Scientist: The target is fluoroacetyl-CoA thioesterase from Streptantibioticus cattleyicolor, with this sequence: MKDGMRVGERFTHDFVVPPHKTVRHLYPESPEFAEFPEVFATGFMVGLMEWACVRAMAPYLEPGEGSLGTAICVTHTAATPPGLTVTVTAELRSVEGRRLSWRVSAHDGVDEIGSGTHERAVIHLEKFNAKVRQKTPAG

The starting design is a 69-residue minibinder: MIKAISFREVDGKIQVQVDYLEKLADGEEVERVAHFPNAKRYPELKERIREAGNLGKLSVEEVLELLSQ

Predicted starting complex, target first:
Amino acid sequence: MKDGMRVGERFTHDFVVPPHKTVRHLYPESPEFAEFPEVFATGFMVGLMEWACVRAMAPYLEPGEGSLGTAICVTHTAATPPGLTVTVTAELRSVEGRRLSWRVSAHDGVDEIGSGTHERAVIHLEKFNAKVRQKTPAG
Amino acid sequence: MIKAISFREVDGKIQVQVDYLEKLADGEEVERVAHFPNAKRYPELKERIREAGNLGKLSVEEVLELLSQ
């Protein structure tokens, strides 16, 4: 990972919630989710927070590097209908070797809708993919 | 349609990235990304978003034109 990423640095990511990021779209296989309100799903909010962190760190990755989430601890405290803009703020809290910790929060223009922490690890893509392939069932 | 806008400030330069859908002549929509390495008018965009109440109410052309200046 390249130098220059600073603790306390803030990154914002504004996202217009589309109709296909509501609860029913988390798992189309789930008949239970299909019956739930058409609101921005917690799982997609988590993904949006991850995306903000991924984009924030992208300029500091070396060729062949990527990152994967290793922990997420957030609350989701207000509902957001499709069409609203969610603003995620990601603040770098620490860098320990290849481990980065973030404070994340989200606001939909009306309410704060979620907040907490997220951890990511920098990986070597080729090495990581090779390890994952060892788990793939023989065909 | 504007899907997402990302912002950071590094060494006094405002870096902005815009994710949007472009509607082609045949009605198909294509995902596009525009990058602005020093978008000096980003604060004005933030104010327009506040006045409109929602980023989704701003046109792609309006946003890209503003950020390119």

Where does it sit?

Colleague: Its first strand pairs with the target strand running from T12 to V16. Nearby, it meets a target helix around R55 and another strand at G83 and T85. All structures and binding changes here are computed predictions, not measurements. Each candidate is compared with its parent, the best design so far.

Scientist: Binder R8 rests against target F11 and A56 and hydrogen-bonds to the target backbone at R55 and A56. Is R8F neutral for binding?

Colleague: No, it is predicted to be very detrimental, and the parent stays. No reliable pose emerges, probably because phenylalanine cannot donate arginine's hydrogen bonds.

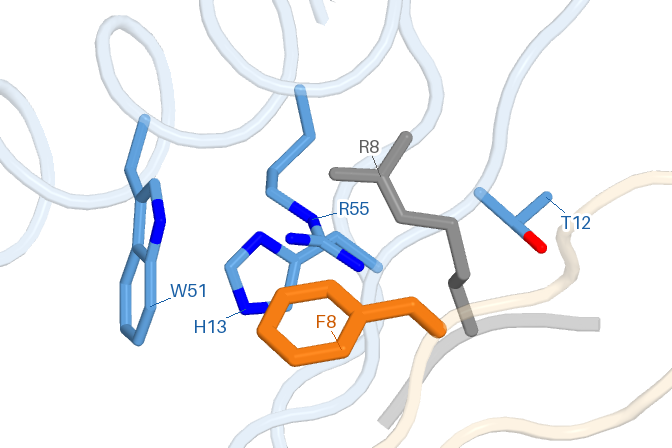
R8F, with the parent overlaid on the new pose, shows the old side chain in gray, the new in orange, and target T12, H13, W51 and R55 in blue. Throughout, dashed lines are the polar contacts of just the one model drawn; some don't hold up in repeat predictions, and the text doesn't count them.

Scientist: Binder S6 touches target F11 and hydrogen-bonds to target H13 and R55. I only have budget for improvements. Does S6Q qualify?

Colleague: It doesn't; predicted binding drops sharply, and the binder's placement becomes uncertain. Glutamine is also polar, but may be too long for this space.

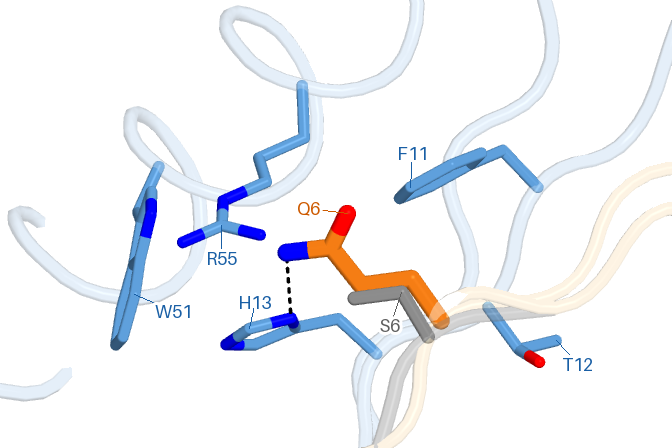
S6Q is shown with target F11, T12, H13, W51 and R55.

Scientist: Binder K3 pairs with target V16, backbone to backbone. How does K3L stack up against the parent?

Colleague: Ahead of it in the predictions, so this becomes the parent. The backbone bond persists, and the contacts at this position don't explain the gain.

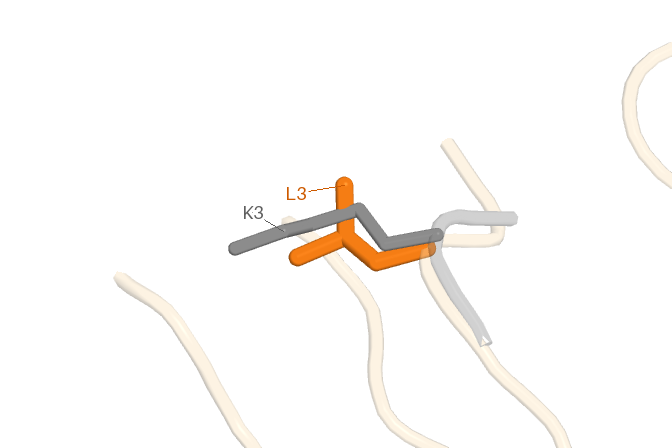
K3L is shown with no target residue near enough to draw.

Scientist: Binder I2 grazes target V16, and binder R8 now adds a salt bridge with target E9 to its earlier contacts. Is the interaction likely to be reinforced by I2W with R8V?

Colleague: No, it is predicted to be badly undermined, with no dependable pose. Valine lacks arginine's reach and charge, though the tryptophan could also contribute.

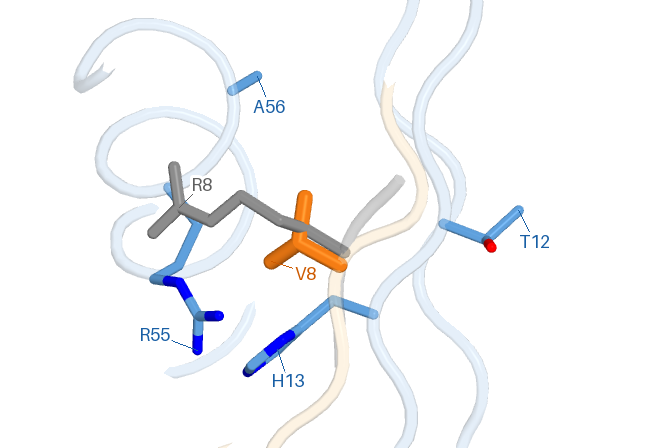
R8V appears with target T12, H13, R55 and A56, with the parent overlaid on the new pose.

Scientist: Binder L3 pairs with target V16, binder D19 forms a salt bridge with target R55, and binder N54 hydrogen-bonds to target G83 and T85. Is a candidate with L3V, D19T and N54S worse than the parent?

Colleague: Yes, its predicted binding is worse. Positions 3 and 54 keep their bonds, and binder V3, A4 and D11 gain contacts with target F15, W51 and R6, respectively. Binder T19 offers target R55 only a hydrogen bond, so the lost charge pairing may outweigh those gains.

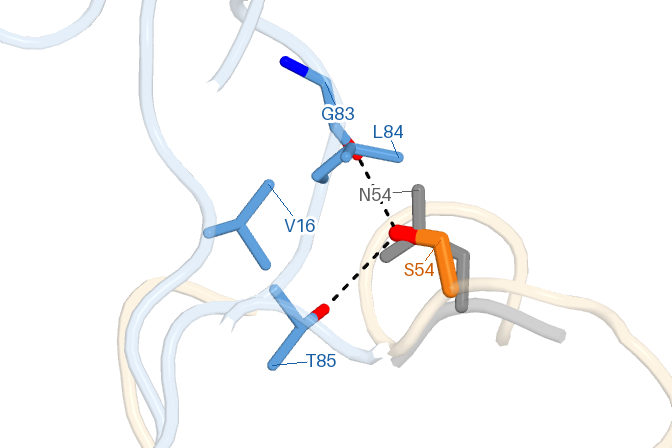
N54S is shown with target V16, G83, L84 and T85.

Scientist: Binder F7 pairs with the backbone of target T12, binder E28 has no lasting contact, and binder G56 brushes target V16 and T85. Are F7K, E28K and G56A neutral together?

Colleague: No, they are predicted to be detrimental. Position 7 stays paired and the binder loop gains contacts with target G83 and D14, but binder L3 loses its bond to target V16, A4 its contact with target F15, and N54 its bond to target T85. The binder may shift, though no single substitution can be blamed.

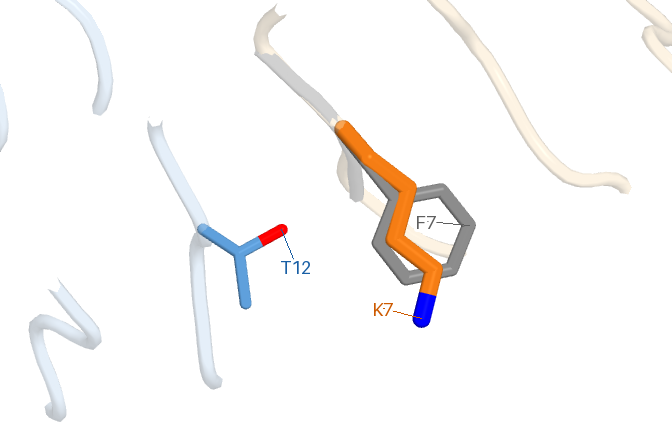
F7K is shown with target T12.

Scientist: Binder F7 pairs with target T12, binder R8 spans target E9, F11, R55 and A56, and binder L55 lies against target V16 and T85. Does F7Q with R8Y and L55H earn a place in my budget?

Colleague: It doesn't; modelled binding falls steeply, leaving no trustworthy pose. Losing the arginine is a plausible cause, since R8F alone has a similar effect.

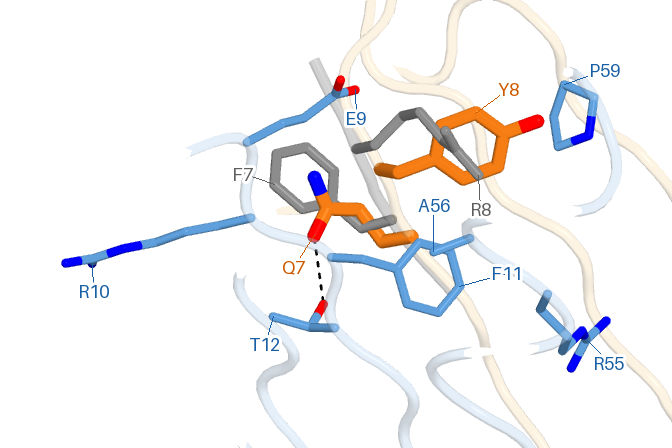
R8Y and F7Q are shown with target E9, R10, F11, T12, R55, A56 and P59.

Scientist: Binder A4 nestles against target F15. How does A4K compare with the parent?

Colleague: Far behind it in predicted binding, and without a settled pose. A long, charged lysine probably cannot fit where a methyl group meets an aromatic residue.

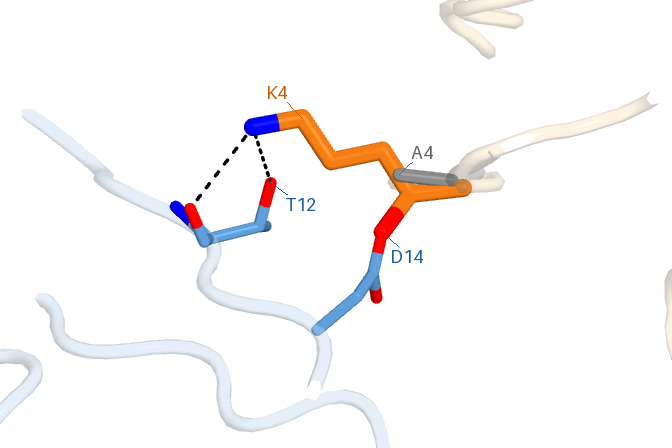
A4K appears with target T12 and D14, with the parent overlaid on the new pose.

Scientist: Binder L3 pairs with target V16, binder Q17 leans on target R55, and binder N54 bonds to target G83 and T85. Are L3I, Q17F and N54T likely to reinforce the interaction?

Colleague: No, they are expected to undermine it. Those contacts survive, and new ones include binder I3 against target F15 and binder F17 against target F11. The contacts don't account for the decline, so touching more of the target is no guarantee of improvement.

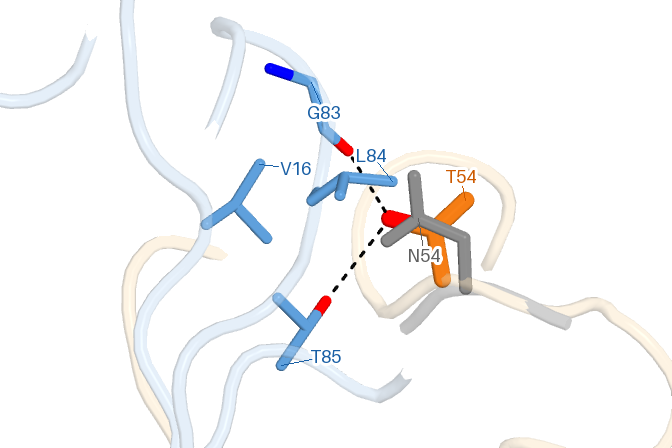
N54T is shown with target V16, G83, L84 and T85.

Scientist: Binder I5 pairs with the backbone of target D14, while K46, in the binder's first helix, makes no stable contact. Is the candidate with I5L and K46R worse than the parent?

Colleague: No, it is predicted to be better, and both substitutions carry forward. Binder L5 stays paired, binder R46 forms a salt bridge with target D14, and binder A4 reaches target W51, although binder L55 leaves target T85. The new charge pair may help, but its effect isn't separated from that of I5L.

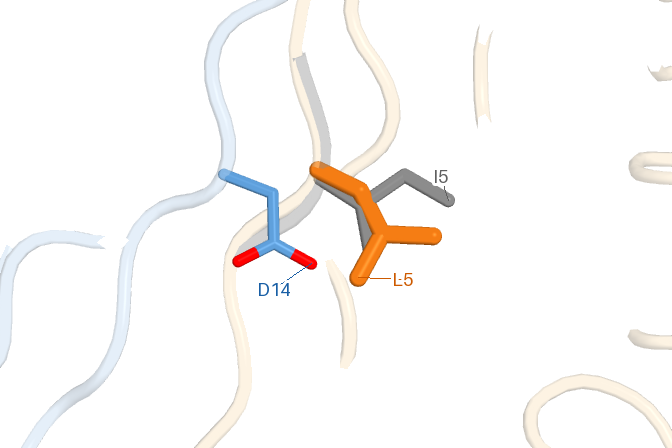
I5L is shown with target D14.

Scientist: Binder A4 now touches target F15 and W51, binder R8 keeps its contacts around target E9 and A56, and binder G56 skims target V16 and T85. Is combining A4Q, R8W and G56V neutral?

Colleague: No, the computed effect is severely detrimental, with no credible pose. Crowding at position 4 and losing the arginine would both fit earlier results.

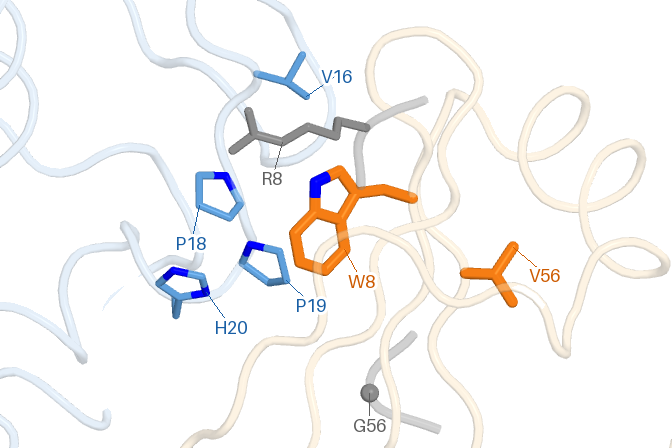
R8W and G56V appear with target V16, P18, P19 and H20, with the parent overlaid on the new pose.

Scientist: Binder S6 sits among target F11, H13 and R55. Does S6R qualify as an improvement?

Colleague: It doesn't; predicted binding plunges and the pose is unresolved. As with glutamine, size is the likely problem, perhaps compounded by positive charge beside target R55.

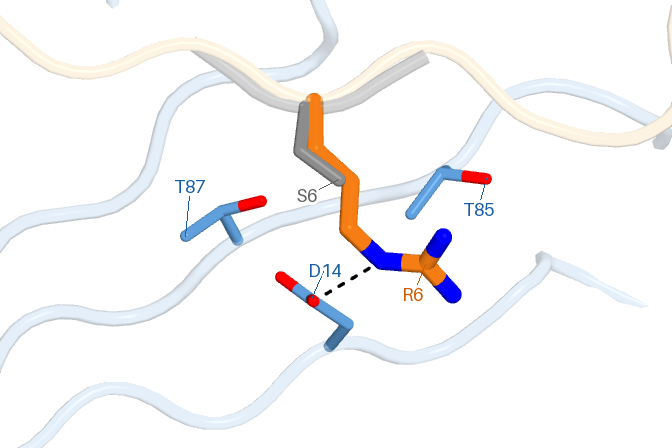
S6R appears with target D14, T85 and T87, with the parent overlaid on the new pose.

Scientist: Binder L5 and F7 pair with target D14 and T12, flanking that same serine. How does L5R with S6W and F7H stack up?

Colleague: Far behind the parent in the predictions, with no convincing placement. Tryptophan probably overfills the serine's space, though the other substitutions may matter too.

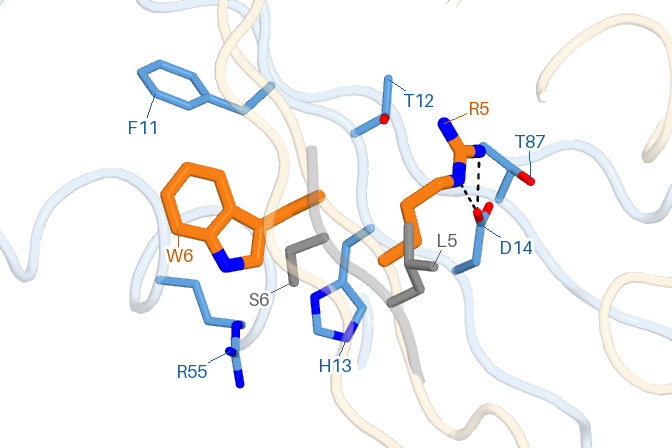
S6W and L5R are shown with target F11, T12, H13, D14, R55 and T87.

Scientist: Binder I2 only grazes target V16, and the binder's own E9 has no persistent contact. Is binding likely to be reinforced by I2M with E9Y?

Colleague: No, it is predicted to be greatly weakened. Neither new side chain gains a contact. Elsewhere, binder A4 loses target F15 and W51, and binder N54 loses its bond to target G83, despite gains such as binder R8 touching target P59. Those losses may matter, but how the substitutions cause them is unclear.

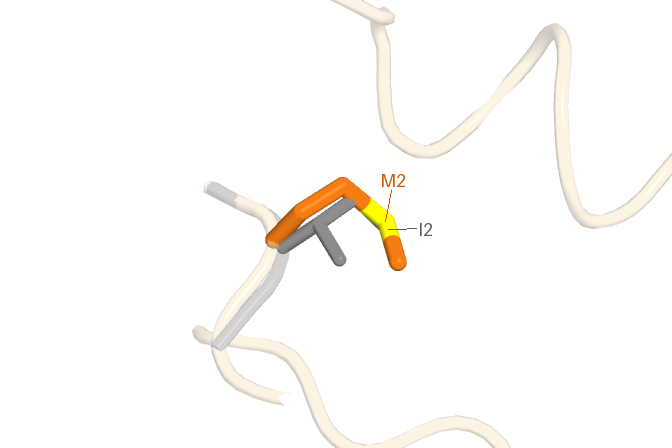
I2M is shown with no target residue near enough to draw.

Scientist: Binder F7 pairs with target T12, binder Q17 leans on target R55, and E65, in the binder's second helix, has no regular target partner. Is the candidate with F7Y, Q17I and E65K worse?

Colleague: No, its predicted binding is better, and it becomes the parent. Binder Y7 and I17 keep the same partners, K65 gains none, and R8 loses its bond to the backbone of target R55. The contacts don't explain the gain, though isoleucine's preference for strands might steady the binder's sheet.

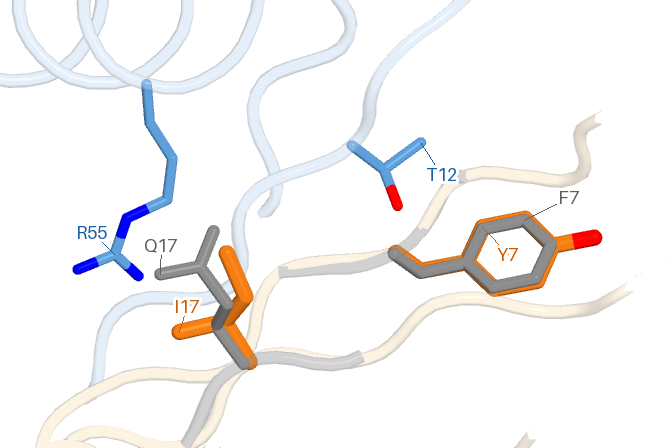
F7Y and Q17I are shown with target T12 and R55.

Scientist: Binder Y7 pairs with target T12, binder D19 touches target W51 and forms a salt bridge with target R55, and binder P43 has no lasting contact. Are Y7H, D19T and P43A neutral together?

Colleague: No, they are predicted to be detrimental. Binder H7 stays paired and also rests against target T12, but binder T19 makes only a hydrogen bond to target R55. Binder A4 loses target F15, and binder R8 its salt bridge with target E9. Both candidates containing D19T fall behind, which suggests that the charge matters without proving it.

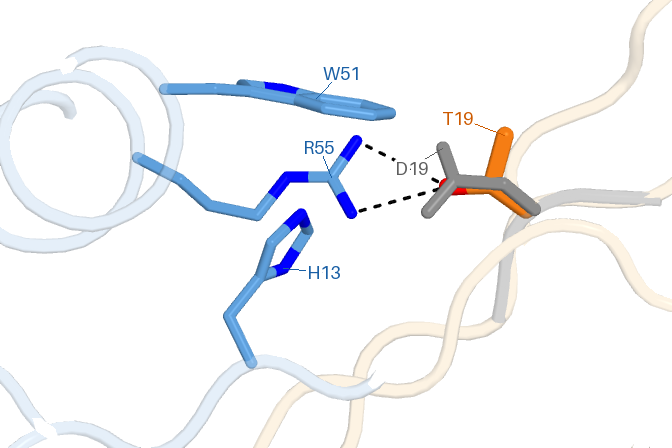
D19T is shown with target H13, W51 and R55.

Scientist: Binder R8 engages target E9, F11 and A56, while binder N54 bonds to target G83 and T85. Does R8W with N54M qualify for my budget?

Colleague: It doesn't; computed binding goes far down. Binder W8 retains only target F11, binder M54 merely brushes target G83 to T85, and binder R46 loses its salt bridge, although binder Y7 gains contact with target T12. These largely nonpolar replacements probably cannot sustain the polar network.

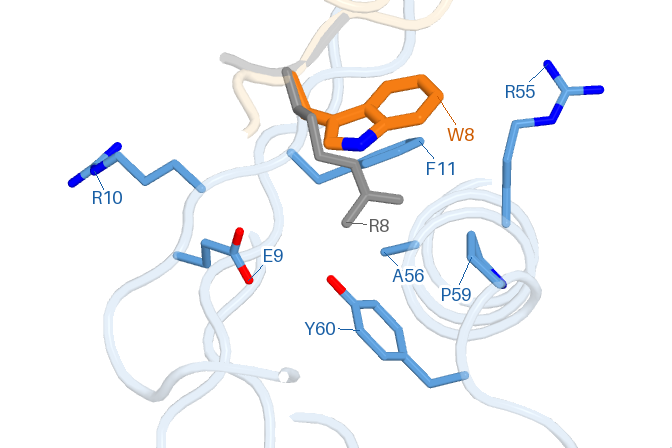
R8W is shown with target E9, R10, F11, R55, A56, P59 and Y60.

Scientist: Which design is best overall?

Colleague: The one carrying K3L, I5L, F7Y, Q17I, K46R and E65K. It is predicted to bind far better than the start, with a confidently modelled interface. Its sequence is: MILALSYREVDGKIQVIVDYLEKLADGEEVERVAHFPNAKRYPELRERIREAGNLGKLSVEEVLKLLSQ

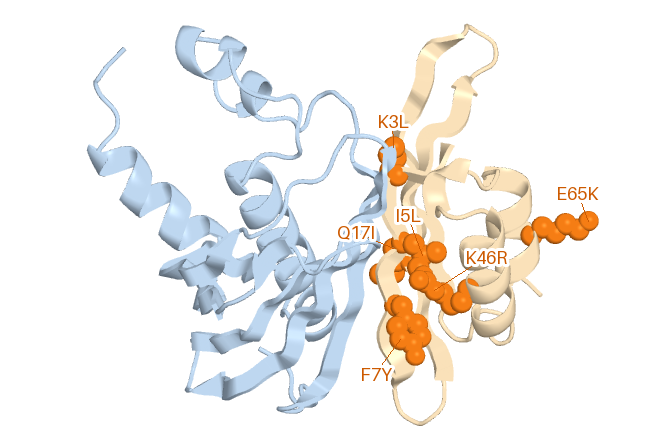
The final complex shows the target in pale blue and the binder in pale orange, with side chains that differ from the start as orange spheres.

Scientist: So what does this target want from a binder?

Colleague: The predictions favor a strand whose positions 3, 5 and 7 pair through the backbone with target V16, D14 and T12. Their side chains allow some variation, with leucine preferred over lysine at 3. The alternating positions look stricter: a small alanine at 4 against target F15 and W51, a small polar serine at 6 for target H13 and R55, and arginine at 8 for target E9, F11 and the helix backbone.

Around that strand, the favored design has an acidic D19 and a hydrophobic I17 meeting target R55, a basic R46 meeting target D14, a polar N54 bonding to target G83 and T85, and a hydrophobic L55 against target V16. Those preferences are less certain, because they come from combined substitutions. Above all, the predictions favor avoiding bulky side chains at binder positions 4 and 6 and keeping the arginine at 8.